Side-chain swaps in a minibinder against a DUF1893 protein

The target is a DUF1893 domain-containing protein from Spirochaetota, possibly a single domain of it. Its binding site spans a strand, a helix and the loop following that helix.

Target sequence: MRPSLELFSDSLRVFSSAGKWLHPLFELEDFLAGSSLARDALSLRDRIVGKAAALLIARLGIRRVHAEILSEPGKEVLEAARVSLSWDQLVPVISCRTESDLAGIQDPQEAYALLRQRAGR

Starting minibinder, 79 residues: NAEIERMLREIYKEAKRVKKEHPGLSAAAKAKIIQDRAAKLFPKTSKKELYFLTHFVINQLDKSYEKILEALKKLMKAQ

Backbone model:
């Protein structure tokens, strides 16, 4: 089965994770923190990108993203961050508790703190 | 640099050992074993750098050590 998240430098996959929810993005944060890679030169593929995932991706400084499933709130976040974005399927919303909880949070730092706490970080 | 190559080789050796001896462990559990071994061998190297190298190796483990080293050098040079 294909990993839910993959990171590429050109055609070379440099990172992948098959974890669930947002855990792969926190693992990716740890991976990038240990390197001097130019993050704006990397390409990310993620299976499902809602608002929460989009906020984490934008925070990482990734400038090229393909989402297999993208929500309209996630798209809005990534477009505002000027990410080069493509998708296979666009949906109005990701039906999950995280997406509902973030709907009432407008401050990106507050959203990040919530997500990090829930990841046990 | 010669230190990075030594680290990469030792991480590669441990990753291959863990794959052979613990095939039923989760990816996270395998990575922790490898990183803990690397931390013992290279106590002056930051945990963040060892995390990067460990996961870079794990993602490339279908390749020979020489190919993994070459990929790392090219990745670092391209940056």
């Amino acid at each position: 089965m294909r990993p839910s998240l993959e990171l590429f430098s050109d055609s070379l996959r440099v990172f992948s994770s098959a974890g669930k929810w947002l855990h792969p993005l926190f693992e990716l944060e740890d991976f990038l923190a240990g390197s001097s890679l130019a993050r704006d030169a990397l390409s990310l593929r993620d299976r499902i990108v809602g608002k929460a995932a989009a906020l984490l991706i934008a925070r990482l400084g990734i400038r090229r993203v393909h989402a297999e499933i993208l929500s309209e709130p996630g798209k809005e976040v990534l477009e505002a961050a000027r990410v080069s974005l493509s998708w296979d399927q666009l949906v109005p919303v990701i039906s999950c508790r995280t997406e509902s909880d973030l709907a009432g949070i407008q401050d990106p730092q507050e959203a990040y703190a919530l997500l990090r706490q829930r990841a046990g970080r | 640099n010669a230190e990075i190559e030594r680290m990469l080789r030792e991480i590669y050796k441990e990753a291959k050992r863990v794959k052979k001896e613990h095939p039923g462990l989760s990816a996270a559990a395998k990575a922790k074993i490898i990183q803990d071994r690397a931390a013992k061998l290279f106590p002056k190297t930051s945990k963040k750098e060892l995390y990067f190298l460990t996961h870079f190796v794990i993602n490339q483990l279908d390749k020979s050590y020489e190919k993994i080293l070459e990929a790392l050098k090219k990745l670092m040079k391209a940056q």

The binder's third helix supplies most of the starting interface. Its Tyr51, Phe52 and His55 gather around target Phe31, while Asn59 and Gln60 hydrogen-bond to target Arg13. Each variant is compared with the baseline, the best design so far. All structures and binding effects here, however plausible, are computed and have not been measured.

If K48N with K63L is tested, it should come out ahead of the starting design. Binder Asn48 rests against target Ala33 as the lysine did, and loop position 63 gives up a faint touch on target Leu12. Elsewhere, binder Phe52 gains target Leu37, and Asn59 loses its hydrogen bond to the backbone of target Arg13. Neither swap can be credited alone, and both enter the baseline.

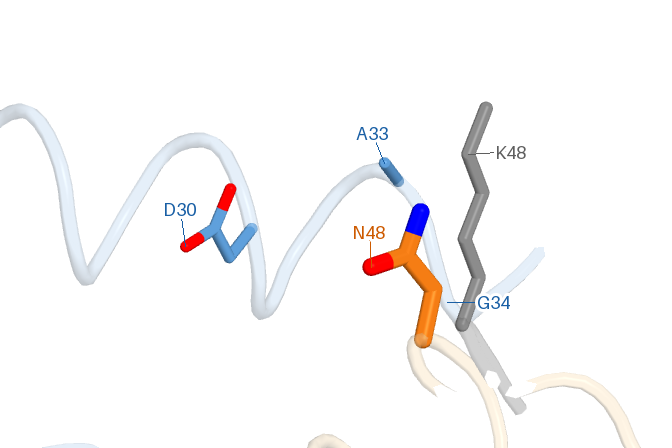
K48N beside target Asp30, Ala33 and Gly34, with the old side chain gray, the new one orange and target residues blue. Dashes in these pictures mark polar contacts in a single prediction; only those that persist from model to model count as bonds in the text.

For F56V, the prediction is weaker affinity. Binder Phe56, in the third helix, lies against Val14 of the target strand, which the shorter valine only grazes. Lost nonpolar packing is the likely cost, and Phe56 stays.

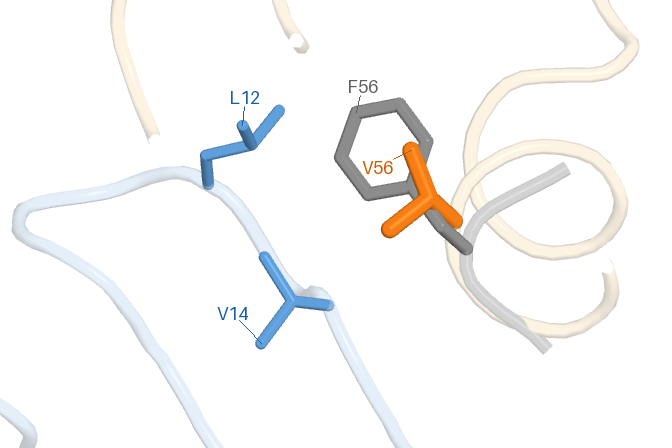
F56V with target Leu12 and Val14.

Taken alone, the F52S variant is expected to bind far less tightly than the baseline. Binder Phe52 covers target Phe31, Gly34, Ser35 and Leu37, where helix turns into loop. Serine still touches Phe31 and Gly34 and hydrogen-bonds to their backbone, but loses Ser35 and Leu37. The new bonds apparently cannot replace a broad buried ring, so the swap is dropped.

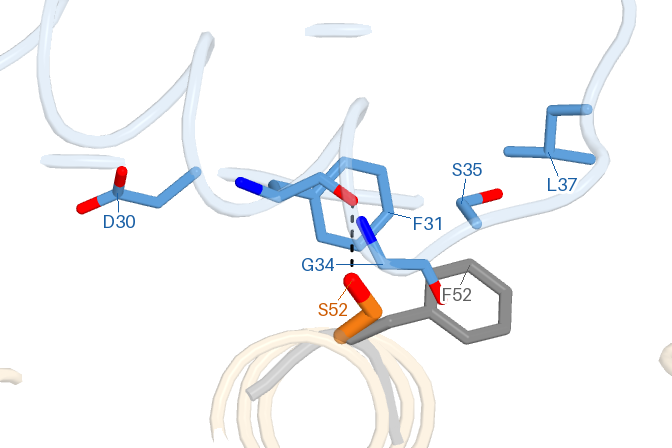
F52S with target Asp30, Phe31, Gly34, Ser35 and Leu37.

The N48H swap is predicted to leave affinity about the same. Histidine, early in the binder's third helix, keeps asparagine's contact with target Ala33 and adds Asp30. An extra contact need not bring an advantage, and the baseline retains Asn48.

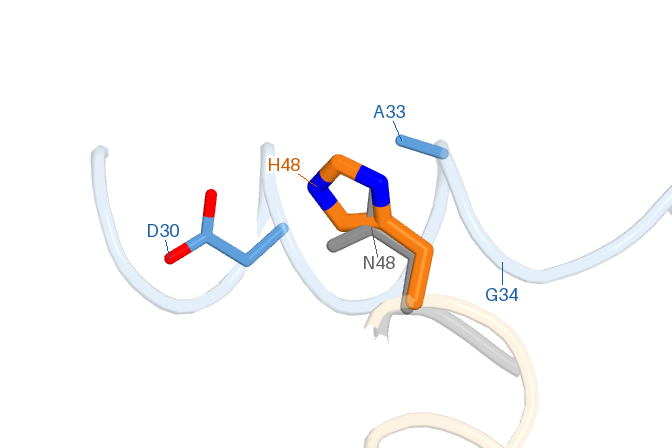
N48H with target Asp30, Ala33 and Gly34.

If F56L is tested, it should come out far behind the baseline. Leucine meets target Val14 just as binder Phe56 does, so the contacts do not explain the drop. Since valine also falls short, the ring's size or flat shape may matter beyond simple hydrophobicity. Phe56 is kept.

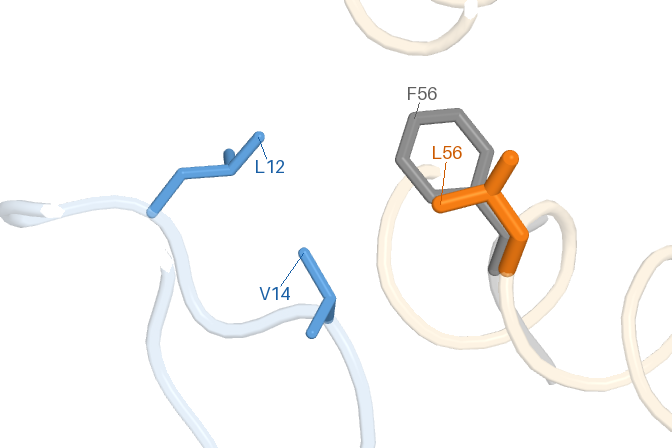
F56L with target Leu12 and Val14.

For E49R, the prediction is improved affinity. At this position in the binder's third helix, glutamate and arginine both merely brush target Gly34, so direct contacts offer no explanation. A positive charge may better suit the nearby target helix, which carries acidic residues such as Asp30. Arg49 joins the baseline.

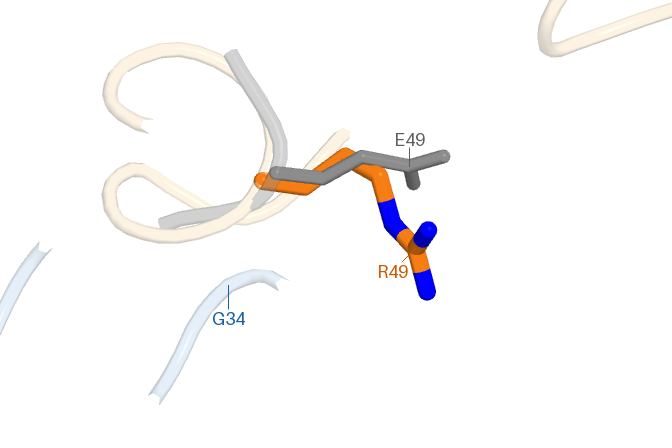
E49R with target Gly34.

Taken together, F52M and T54S are expected to make binding far weaker. Binder Phe52 spans target Phe31, Gly34, Ser35 and Leu37, whereas Thr54, on the same helix, has no lasting target contact. The variant cannot be placed reliably on the target, leaving its contacts unknown and the blame unassigned. Neither swap is kept.

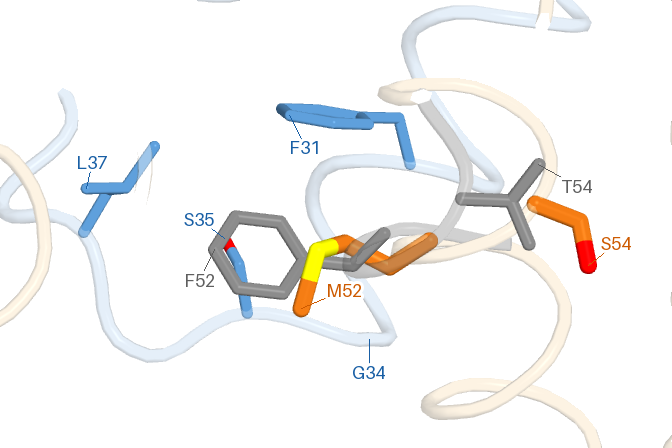
F52M and T54S with target Phe31, Gly34, Ser35 and Leu37.

Pairing Y51W with F52M severely compromises predicted affinity. Binder Trp51 preserves tyrosine's contacts with target Phe15, Glu27, Asp30 and Phe31 and adds a hydrogen bond to the Glu27 backbone, while Met52 loses target Leu37. Binder Asn59 also leaves target Val14, and Gln79 loses a hydrogen bond to the backbone of target Ser36. The losses may outweigh the new bond, but this variant cannot separate the swaps. The baseline stands.

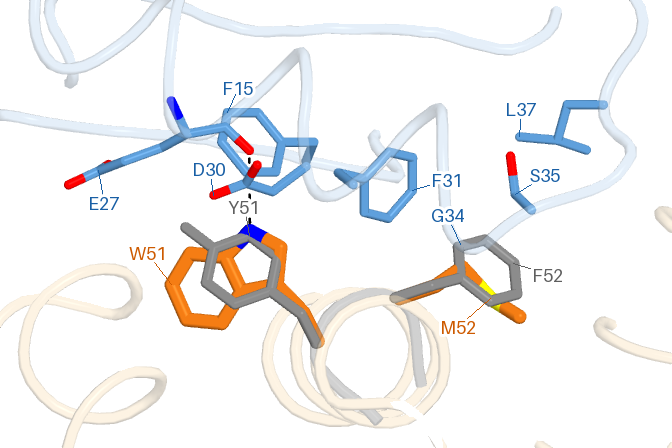
Y51W and F52M with target Phe15, Glu27, Asp30, Phe31, Gly34, Ser35 and Leu37.

If F52M with D62S is tested, it should finish far behind the baseline. Asp62 sits in a binder loop without a stable target partner, and the variant's placement is too uncertain to show what replaces the Phe52 contacts. Suspicion falls on the recurring methionine, and both swaps are discarded.

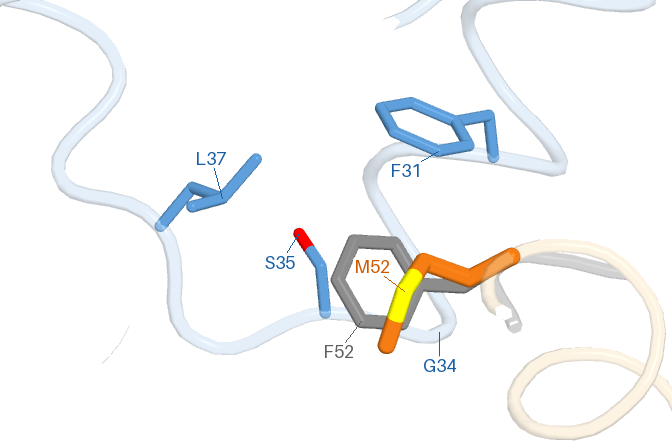
F52M with target Phe31, Gly34, Ser35 and Leu37.

For N1S with Y51W, the prediction is improved affinity. The binder's first residue makes no persistent target contact in either form. Trp51 gives up tyrosine's contact with target Phe15, keeps Glu27, Asp30 and Phe31, and hydrogen-bonds to the Glu27 backbone, presumably through its indole NH. The binder's second helix now takes part, with Ala28 against target Ser17 and Lys32 in a salt bridge with target Glu27. Binder Asn48 gains target Asp30, while Gln79 loses its bond to the backbone of target Ser36. The wider interface plausibly explains the gain, though neither swap is isolated. Both enter the baseline.

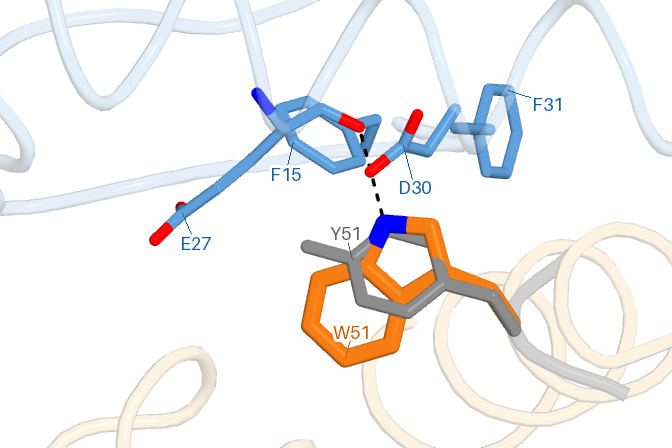
Y51W with target Phe15, Glu27, Asp30 and Phe31.

The variant combining A28S and F52M is expected to bind far less tightly than this baseline. Binder Ser28 trades alanine's packing against target Ser17 for hydrogen bonds to Ser17 and Glu27, and binder Phe56 gains target Leu12. Met52, however, again misses target Leu37. The added contacts evidently do not rescue the pair, which is set aside.

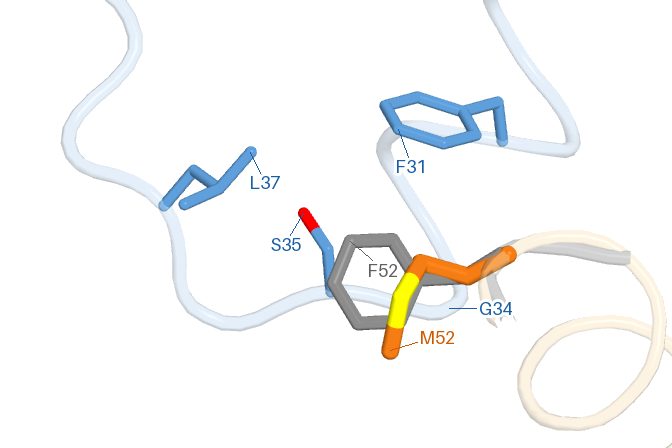
F52M beside target Phe31, Gly34, Ser35 and Leu37.

The N59P swap sharply compromises predicted affinity. Binder Asn59 hydrogen-bonds to target Arg13 and lies against Arg13 and Val14. With proline, the binder shifts and position 59 meets target Pro92 instead. The contacts of binder Ala28, Lys32 and Asn48 with target Ser17, Glu27 and Asp30, respectively, also vanish. Proline cannot donate a hydrogen bond and probably distorts this end of the third helix. Asn59 stays.

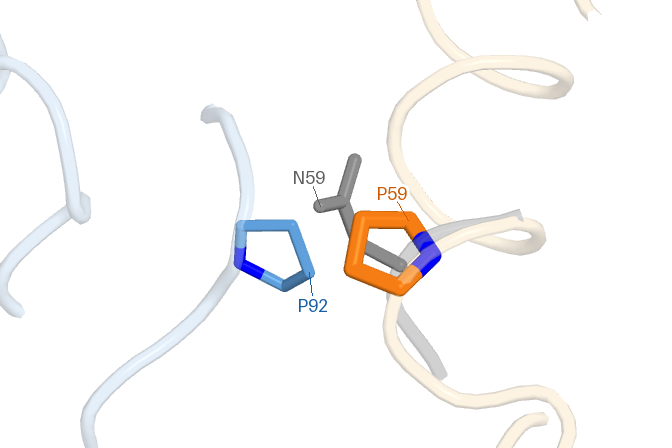
N59P with target Pro92, the old binder laid onto the new pose.

If K30Q with F52M is tested, it should trail the baseline by a wide margin. Position 30, in the binder's second helix, has no regular target contact before or after, and Met52 lacks phenylalanine's reach to target Leu37. Binder Gln79 gains hydrogen bonds to target Ser36 but stops packing against Ala38. Neither swap is carried forward.

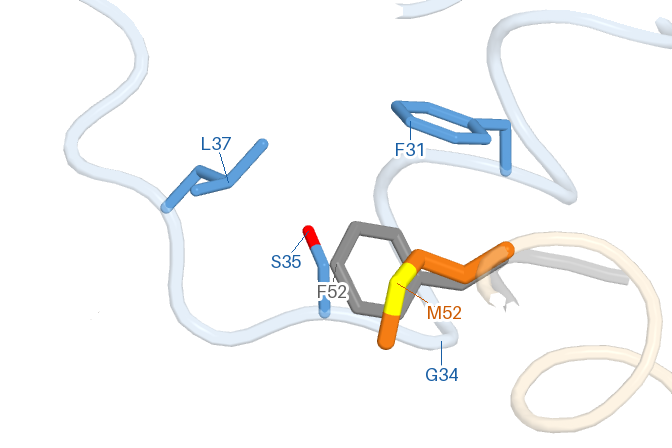
F52M near target Phe31, Gly34, Ser35 and Leu37.

For F52M with K73E, the prediction is much weaker affinity. Neither lysine nor glutamate at position 73, in the binder's fourth helix, engages the target consistently. The only contact change is the loss of target Leu37 by binder residue 52, which points toward methionine, although the charge reversal could contribute. The baseline is unchanged.

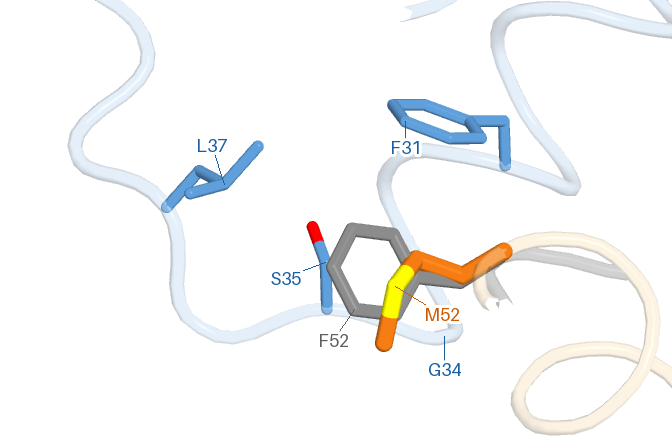
F52M with target Phe31, Gly34, Ser35 and Leu37.

Taken together, A29E and F52M are expected to loosen binding greatly. Binder position 29, in the second helix, holds no stable target contact either way. Met52 loses target Leu37, while binder Ala28 and Lys32 let go of target Ser17 and Glu27. Either region could account for the drop, and the pair is rejected.

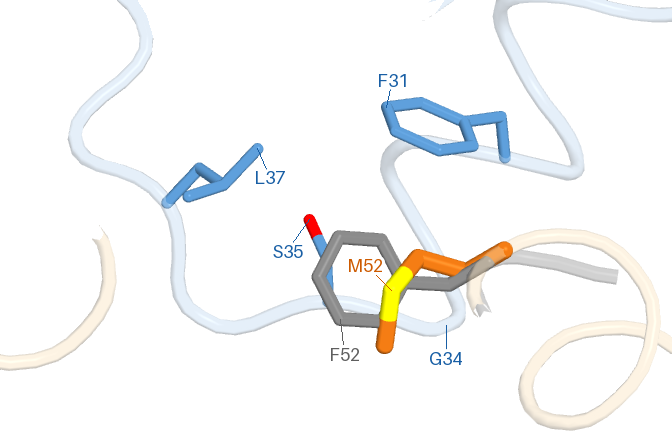
F52M beside target Phe31, Gly34, Ser35 and Leu37.

Combining H55Y with Q79L badly compromises predicted affinity. In the baseline, binder His55 nestles against target Phe15 and Phe31, while the terminal Gln79 touches target Leu37 and Ala38 and hydrogen-bonds to the Ala38 backbone. No dependable arrangement emerges for the variant. Tyrosine might crowd the phenylalanines, and leucine has no side-chain amide, but the cause is unresolved. Both swaps are dropped.

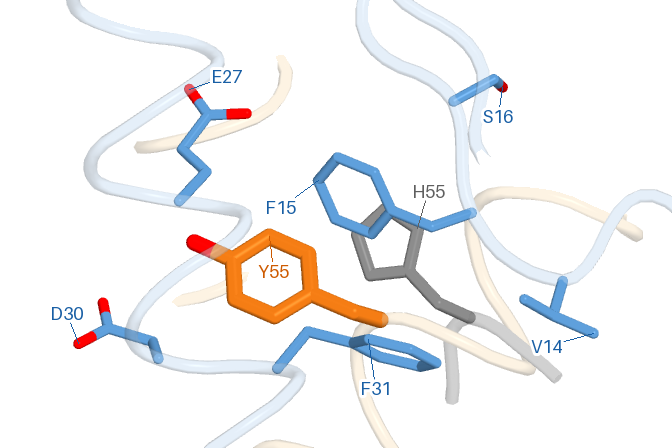
H55Y with target Val14, Phe15, Ser16, Glu27, Asp30 and Phe31.

The best design overall carries N1S, K48N, E49R, Y51W and K63L. It is predicted to bind far better than the start, with a confidently modelled interface.

Final sequence: SAEIERMLREIYKEAKRVKKEHPGLSAAAKAKIIQDRAAKLFPKTSKNRLWFLTHFVINQLDLSYEKILEALKKLMKAQ

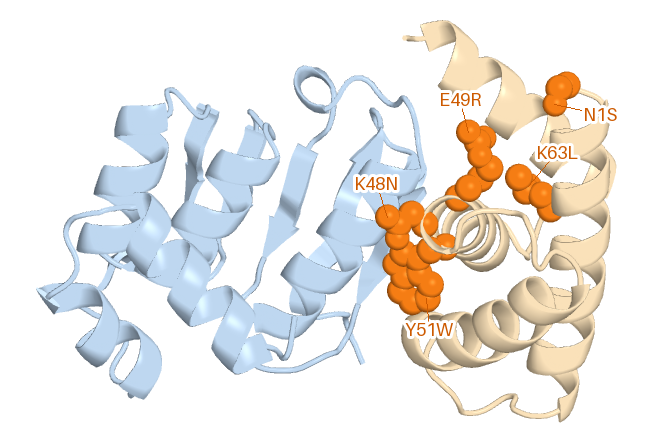
The final complex, with the target pale blue, the binder pale orange and side chains that differ from the start as orange spheres.

For this target, the predictions favor a binder helix with an aromatic face: Trp51, Phe52 and His55 around target Phe31, and Phe56 against target Val14. Phenylalanine appears to suit position 52 because it extends to target Leu37. Serine there is strongly disfavored, as is every variant containing methionine there, although that swap never appears alone.

Around this core, the favored design places polar binder residues: Lys32 opposite target Glu27, Asn59 and Gln60 at target Arg13, and Gln79 at target Ala38. Binder position 48 accepts asparagine or histidine, and position 49 does better with arginine than glutamate. The predictions argue against giving up the ring at binder position 52 or 56, placing proline at 59, or combining Tyr55 with Leu79.